Q: A proline on a strand of the sporulation-specific cell division protein SsgB lies against a tryptophan and a leucine of an antibody Fv.

The SsgB target is: MNTTVSCELHLRLVVSSESSLPVPAGLRYDTADPYAVHATFHTGAEETVEWVFARDLLAEGLHRPTGTGDVRVWPSRSHGQGVVCIALSSPEGEALLEAPARALESFLKRTDAAVPPGTEHRHFDLDQELSHILAES

The starting Fv is: VH: QVQLVQSGAEVKKPGASVKVSCKASGYNFKYSQINWVRQATGQGLEWMGWILPLSGDTGYAQKFQGRVTMTRNTSISTAYMELSSLRSEDTAVYYCARLTISLFGSHRLYWGQGTTVTVSS VL: QSVLTQPPSVSAAPGQKVTISCSGSSSNIGRYSVSWYQQLPGTAPKLLIYDDNKRPSGIPDRFSGSKSGTSATLGITGLQTGDEADYYCGTLDPTGIIYLVFGGGTKLTVL

Co-folded model of the target and the binder:
Amino acid sequence: MNTTVSCELHLRLVVSSESSLPVPAGLRYDTADPYAVHATFHTGAEETVEWVFARDLLAEGLHRPTGTGDVRVWPSRSHGQGVVCIALSSPEGEALLEAPARALESFLKRTDAAVPPGTEHRHFDLDQELSHILAES
Amino acid sequence: QVQLVQSGAEVKKPGASVKVSCKASGYNFKYSQINWVRQATGQGLEWMGWILPLSGDTGYAQKFQGRVTMTRNTSISTAYMELSSLRSEDTAVYYCARLTISLFGSHRLYWGQGTTVTVSS
Amino acid sequence: QSVLTQPPSVSAAPGQKVTISCSGSSSNIGRYSVSWYQQLPGTAPKLLIYDDNKRPSGIPDRFSGSKSGTSATLGITGLQTGDEADYYCGTLDPTGIIYLVFGGGTKLTVL
Repeated sequence: MNTTVSCELHLRLVVSSESSLPVPAGLRYDTADPYAVHATFHTGAEETVEWVFARDLLAEGLHRPTGTGDVRVWPSRSHGQGVVCIALSSPEGEALLEAPARALESFLKRTDAAVPPGTEHRHFDLDQELSHILAES
Repeated sequence: QVQLVQSGAEVKKPGASVKVSCKASGYNFKYSQINWVRQATGQGLEWMGWILPLSGDTGYAQKFQGRVTMTRNTSISTAYMELSSLRSEDTAVYYCARLTISLFGSHRLYWGQGTTVTVSS
Repeated sequence: QSVLTQPPSVSAAPGQKVTISCSGSSSNIGRYSVSWYQQLPGTAPKLLIYDDNKRPSGIPDRFSGSKSGTSATLGITGLQTGDEADYYCGTLDPTGIIYLVFGGGTKLTVL
């Protein structure tokens, strides 16, 4: 049985040391794609873009700097509150987002309850489909 | 199609308040900031502030702090701007505008038709 | 006291080309896209150019935009008398508490 874990977060897009903009975001985790967290950033644009993060990248980023290339994640503090910083790179430029650390941690714990880390392979259906076809003899 | 339809013209006396409405359609109202911008006759555009309908969070220009209140009712996709302690220099056309942004620096504004507010004794 | 600087007026004859400049800083035009708005007399501003150089549906290709460094330019070719309007540039500026900034406006006269 496939399930979806989701939440809405209130991110901040950092634009200077003193200024940020509110960016609502949706996180979605589907047990049929158990390695990935899908993030939708609601900037008000008609064409929204999803970003896909490895679940373990986000989980590690709660505790220490992680990631290479176009996604980097690290814990920090903002206005006395624990946040997780997410740096995104694309051909269009660089973006720095702050996510509430407790909300992200709570979401990831719900995904861990749905698919415990290390058991993801059991939910990825490609080999299961092939095994089902071969077993019909 | 995106549309922002504002309430009709208002005539007020000094010291009164005015509340302008802005009904949105054609997009998901709660996810785009509504900005308010005014323009006195023969003058340029003056930004007043924004509201994000999802959270109700606002940011006001310093000039209007203490006199402006921006609110919304998400169930009817309508934003409101109330300006109190009106003076003659508040006579202007008041616009609502939907702001969209990207994470990497692009933006667009979609304007309402404007609401004329006249303050005279 | 516009954050973005535009010439107060420009003029040209029907059929000619005109350009309108918009000067800002590294914190606004140097970082964020520029939009241009046309305001015909007695009407609301209308989006003319977004993302520095893109036209919304319905805007003819004789309107063009460009950006270099901290300056942006609106170009209008084949001028028509119906192009007489005020033109504003706009962008984001995170300096202080102001997020949305406009130029002072340029009045275009078609002679």

How are its mutants judged?

A: Every complex is a computed model, so structures and binding outcomes alike are predictions rather than measurements. Each mutant is compared with the template, the best design so far. Antibody residues are marked VH or VL and numbered sequentially along each chain; unmarked residues belong to SsgB.

Q: VH I101 in CDR-H3 rests on L21 and hydrogen-bonds through its backbone to T43. What does VH I101→P do?

A: It is predicted to impair binding, and the model gives no reliable placement. Proline lacks an amide hydrogen and restricts the backbone, which probably disrupts the pairing with T43.

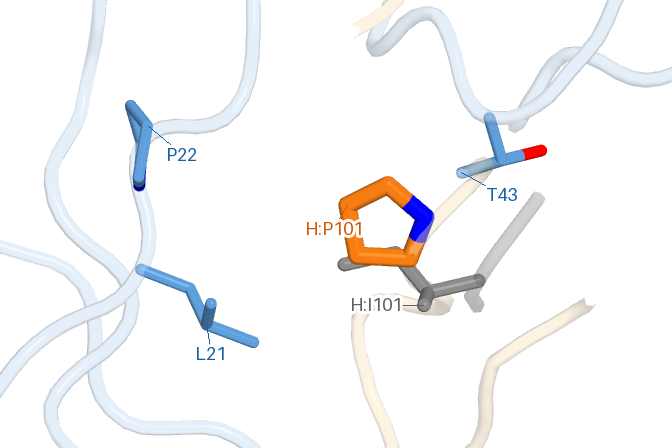
VH I101→P near L21, P22 and T43, with the old side chain gray, the new one orange and target residues blue. Here and below, any dashes link polar atoms that lie close in one sampled model; the text counts only contacts that most of the models share.

Q: VH Y31 in CDR-H1 hydrogen-bonds to E8 and lies against P24 and H42, while VL Y32 in CDR-L1 grazes V15. What about VH Y31→S/VL Y32→M?

A: The modelled interaction gets weaker, with no dependable pose. Serine is probably too short to replace the tyrosine's contacts, though either mutation could be responsible.

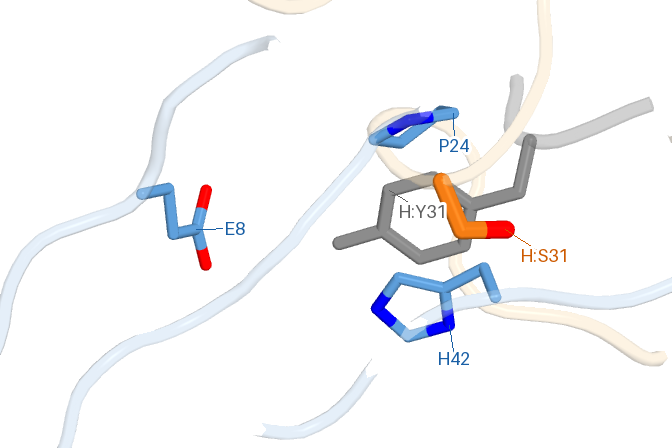
VH Y31→S beside target E8, P24 and H42.

Q: VH T100 in CDR-H3 sits against G44 and A45. How does VH T100→Q fare?

A: Predicted binding is about the same, so the template stays. Glutamine covers the same loop residues, suggesting room for a longer side chain. Contacts appear elsewhere, with V23, S16 and S20, but bring no clear benefit.

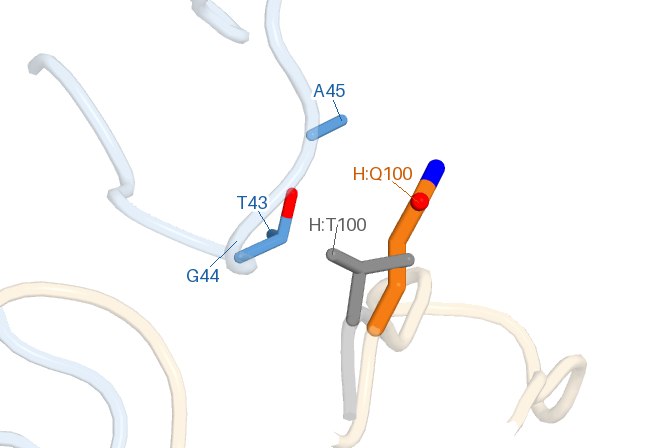
VH T100→Q with target T43, G44 and A45.

Q: VH F104, in the same loop, lies across S90 and E92 through A95. Does VH F104→Y matter?

A: The modelled interaction hardly changes, and phenylalanine is retained. Tyrosine hydrogen-bonds to W51 and keeps the packing except at S90, perhaps an even trade.

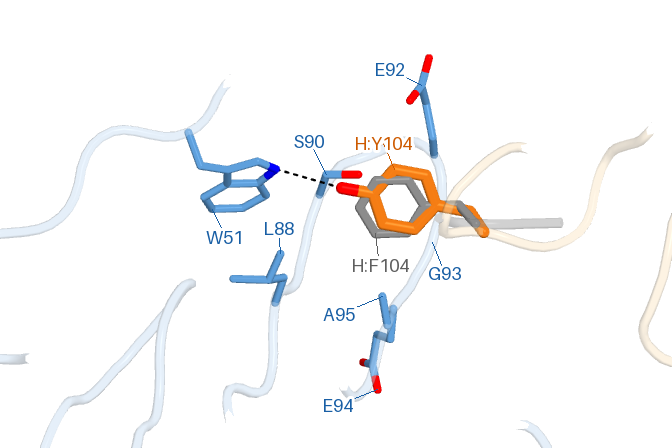
VH F104→Y among target W51, S90 and E92 through A95.

Q: What if VH Y31→K alone replaces the tyrosine that meets E8, P24 and H42?

A: That is predicted to impair binding, and the new contacts are uncertain. Lysine could in principle pair with E8, but a flexible chain is probably a poor substitute for a flat ring.

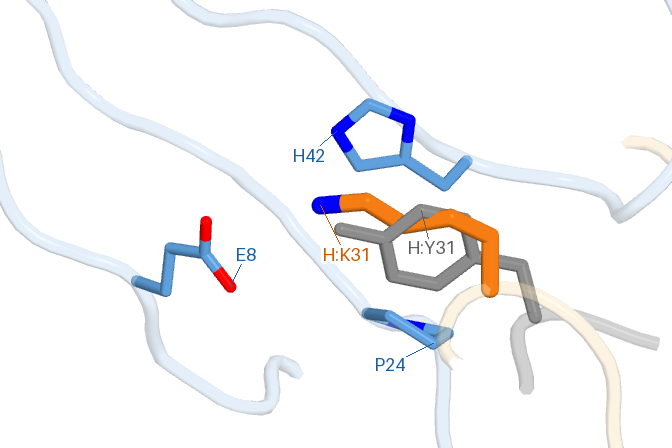
VH Y31→K near target E8, P24 and H42.

Q: VH Y31→F/S32→L changes that tyrosine and its neighbor, which hydrogen-bonds to the G44 backbone. What follows?

A: The modelled interaction weakens, leaving no trustworthy pose. The ring survives, but both hydrogen-bonding hydroxyls go, and leucine may crowd the target loop. These effects cannot be separated here.

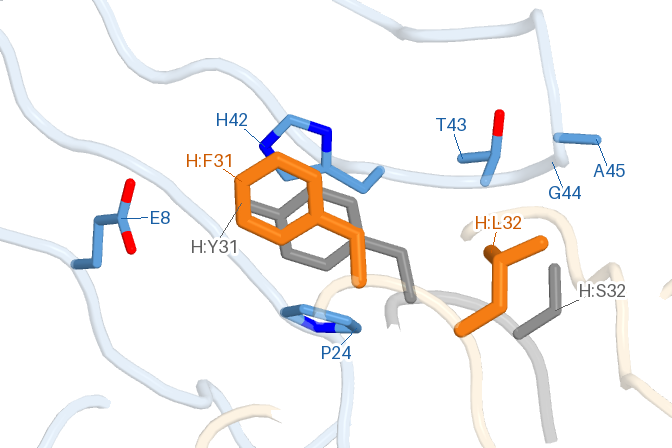
VH Y31→F/S32→L with target E8, P24, H42 and G44.

Q: VH L103 in CDR-H3 contacts F41 and T43. VL Y99 in CDR-L3 touches L21 and hydrogen-bonds to the S20 backbone. How about VH L103→W/VL Y99→G?

A: The pair is predicted to impair binding, so the starting design remains the template. No convincing arrangement emerges. Tryptophan may be too bulky, glycine may give up useful contacts, or both.

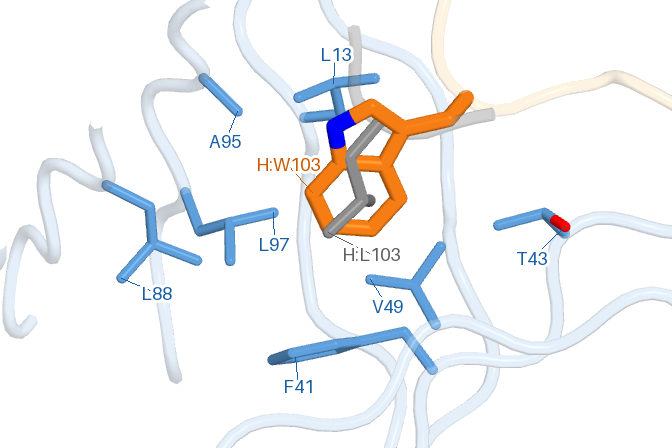
VH L103→W amid target residues including F41, T43 and L97.

Q: VH Q33 in CDR-H1 only brushes P22, the strand proline. What does VH Q33→F do?

A: The modelled interaction gets much stronger, and this mutant becomes the template. Phenylalanine lies against both L21 and P22. Its ring probably covers this nonpolar patch far better than a polar amide can.

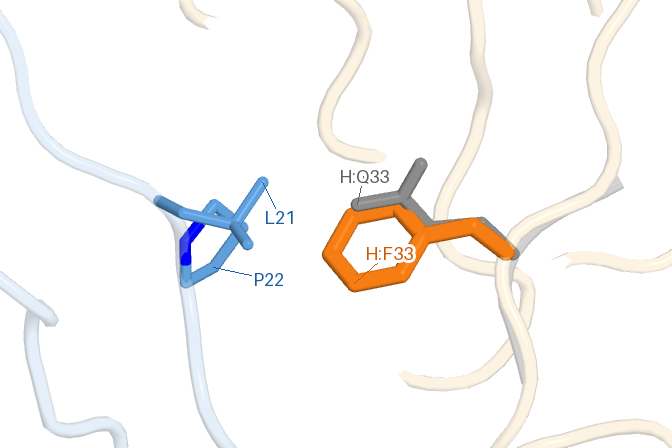
VH Q33→F beside target L21 and P22.

Q: And VH F33→N, replacing that ring on L21 and P22?

A: It is predicted to impair binding severely, so phenylalanine stays. The mutant cannot be placed reliably, but asparagine, like glutamine, is a polar amide and probably suits the patch poorly.

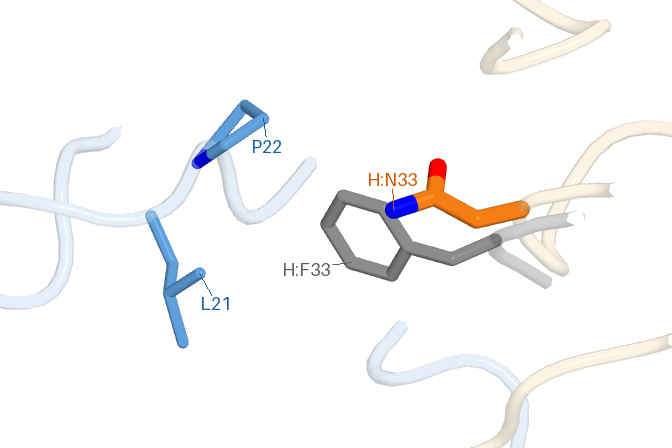
VH F33→N beside target L21 and P22.

Q: VL Y32 makes only glancing contact with V15. What happens with VL Y32→F?

A: This mutation is predicted to improve binding and joins the template. The ring now settles against V15, plausibly because it no longer carries a hydroxyl that needs water or a polar partner.

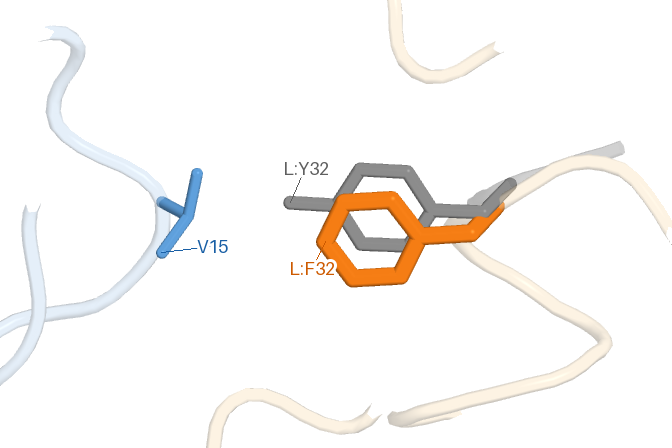
VL Y32→F next to target V15.

Q: VH L54 in CDR-H2 leans on P24. How does VH L54→S compare?

A: The modelled interaction strengthens, and serine is carried forward. It hydrogen-bonds to H10, while VH S55 gains contact with H10 and VH W50 with L21. A small polar residue may let the loop sit closer.

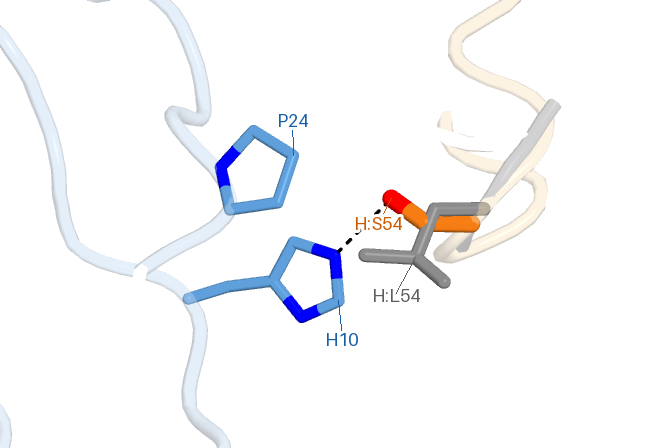
VH L54→S with target H10 and P24.

Q: In this template, VH D57 in CDR-H2 forms a salt bridge with R12, and VL I98 in CDR-L3 touches V15, S19, S20 and L21. What about VH D57→E/VL I98→V?

A: Together they are predicted to improve binding, and both enter the template. Glutamate keeps the salt bridge and reaches P22. Valine retains only V15 and L21, while VL P94 gains contact with S16. Longer reach or reduced crowding could explain the gain, but neither mutation is tested alone.

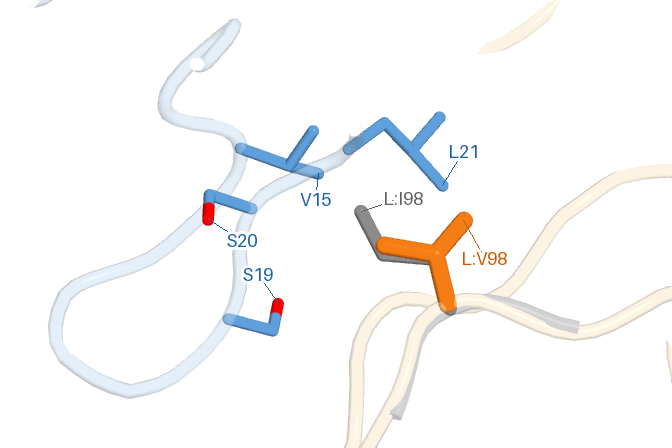
VL I98→V among target V15, S19, S20 and L21.

Q: VH F33 still rests on L21 and P22. What does VH F33→Y bring?

A: Predicted binding is essentially unchanged, and the template keeps phenylalanine. Tyrosine preserves the packing and adds a hydrogen bond to the P22 backbone, which may only repay the cost of taking its hydroxyl out of water.

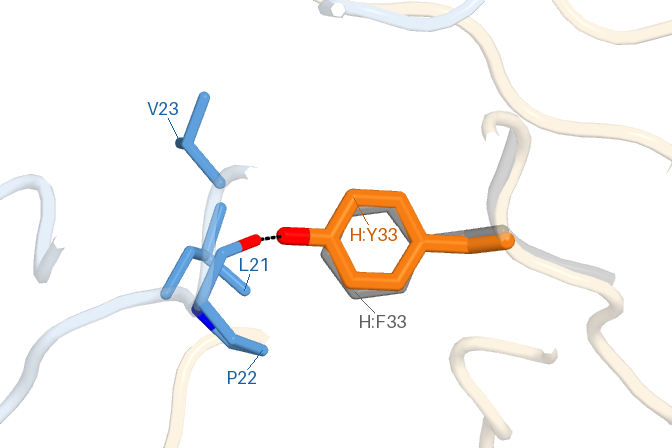
VH F33→Y near target L21, P22 and V23.

Q: VL G96 in CDR-L3 now just skims E18 and S19. What is the effect of VL G96→K?

A: The modelled interaction stays about level, so glycine remains. Lysine also scarcely reaches those residues and forms no salt bridge with E18, perhaps staying mostly in solvent.

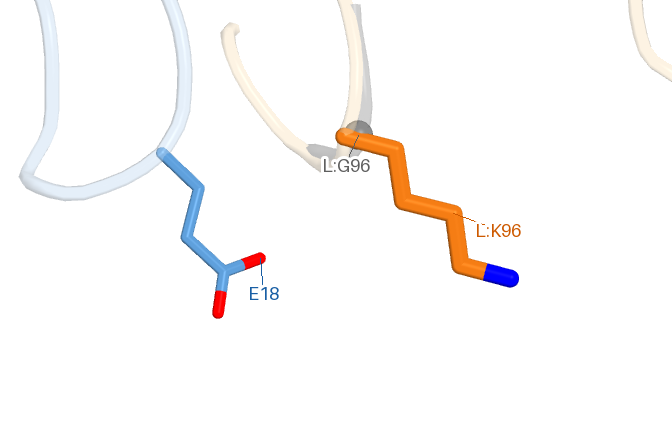
VL G96→K near target E18.

Q: Which design ranks highest overall?

A: The template carrying VH Q33→F/L54→S/D57→E and VL Y32→F/I98→V, which is predicted to bind far better than the start and has a confidently modelled interface.

Its sequence is: VH: QVQLVQSGAEVKKPGASVKVSCKASGYNFKYSFINWVRQATGQGLEWMGWILPSSGETGYAQKFQGRVTMTRNTSISTAYMELSSLRSEDTAVYYCARLTISLFGSHRLYWGQGTTVTVSS VL: QSVLTQPPSVSAAPGQKVTISCSGSSSNIGRFSVSWYQQLPGTAPKLLIYDDNKRPSGIPDRFSGSKSGTSATLGITGLQTGDEADYYCGTLDPTGIVYLVFGGGTKLTVL

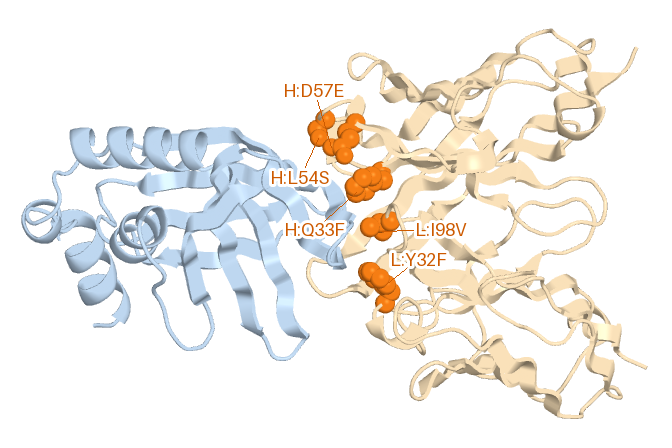
The whole final complex, with SsgB pale blue, the Fv pale orange and side chains that differ from the start as orange spheres.

Q: What does this target want from a binder?

A: The predictions favor nonpolar cover for the strand residues V15, L21 and P22. The largest gain comes from an aromatic ring at VH 33, where phenylalanine and tyrosine serve about equally. VH W50 and VH L52 also cover P22, while VL F32, VL P94 and VL V98 gather around V15. Beside that patch, the models favor serine at VH 54 for H10 and an acid at VH 57 for R12, although VH E57 is supported only together with VL V98.

The loop from T43 to A45 is held by hydrogen bonds from VH S32, VH R98 and the backbones of VH Y31 and VH I101. VH Y31 also covers P24 and H42, VH L103 meets F41 and L97, and an aromatic ring at VH 104 spans E92 through A95.

The predictions disfavor polar amides at VH 33, proline at VH 101 and lysine at VH 31. Paired mutations also suggest caution in removing the hydroxyls at VH 31 and 32, or enlarging VH 103 while stripping VL 99. An extra hydrogen bond or a nearby opposite charge does not by itself ensure stronger predicted binding.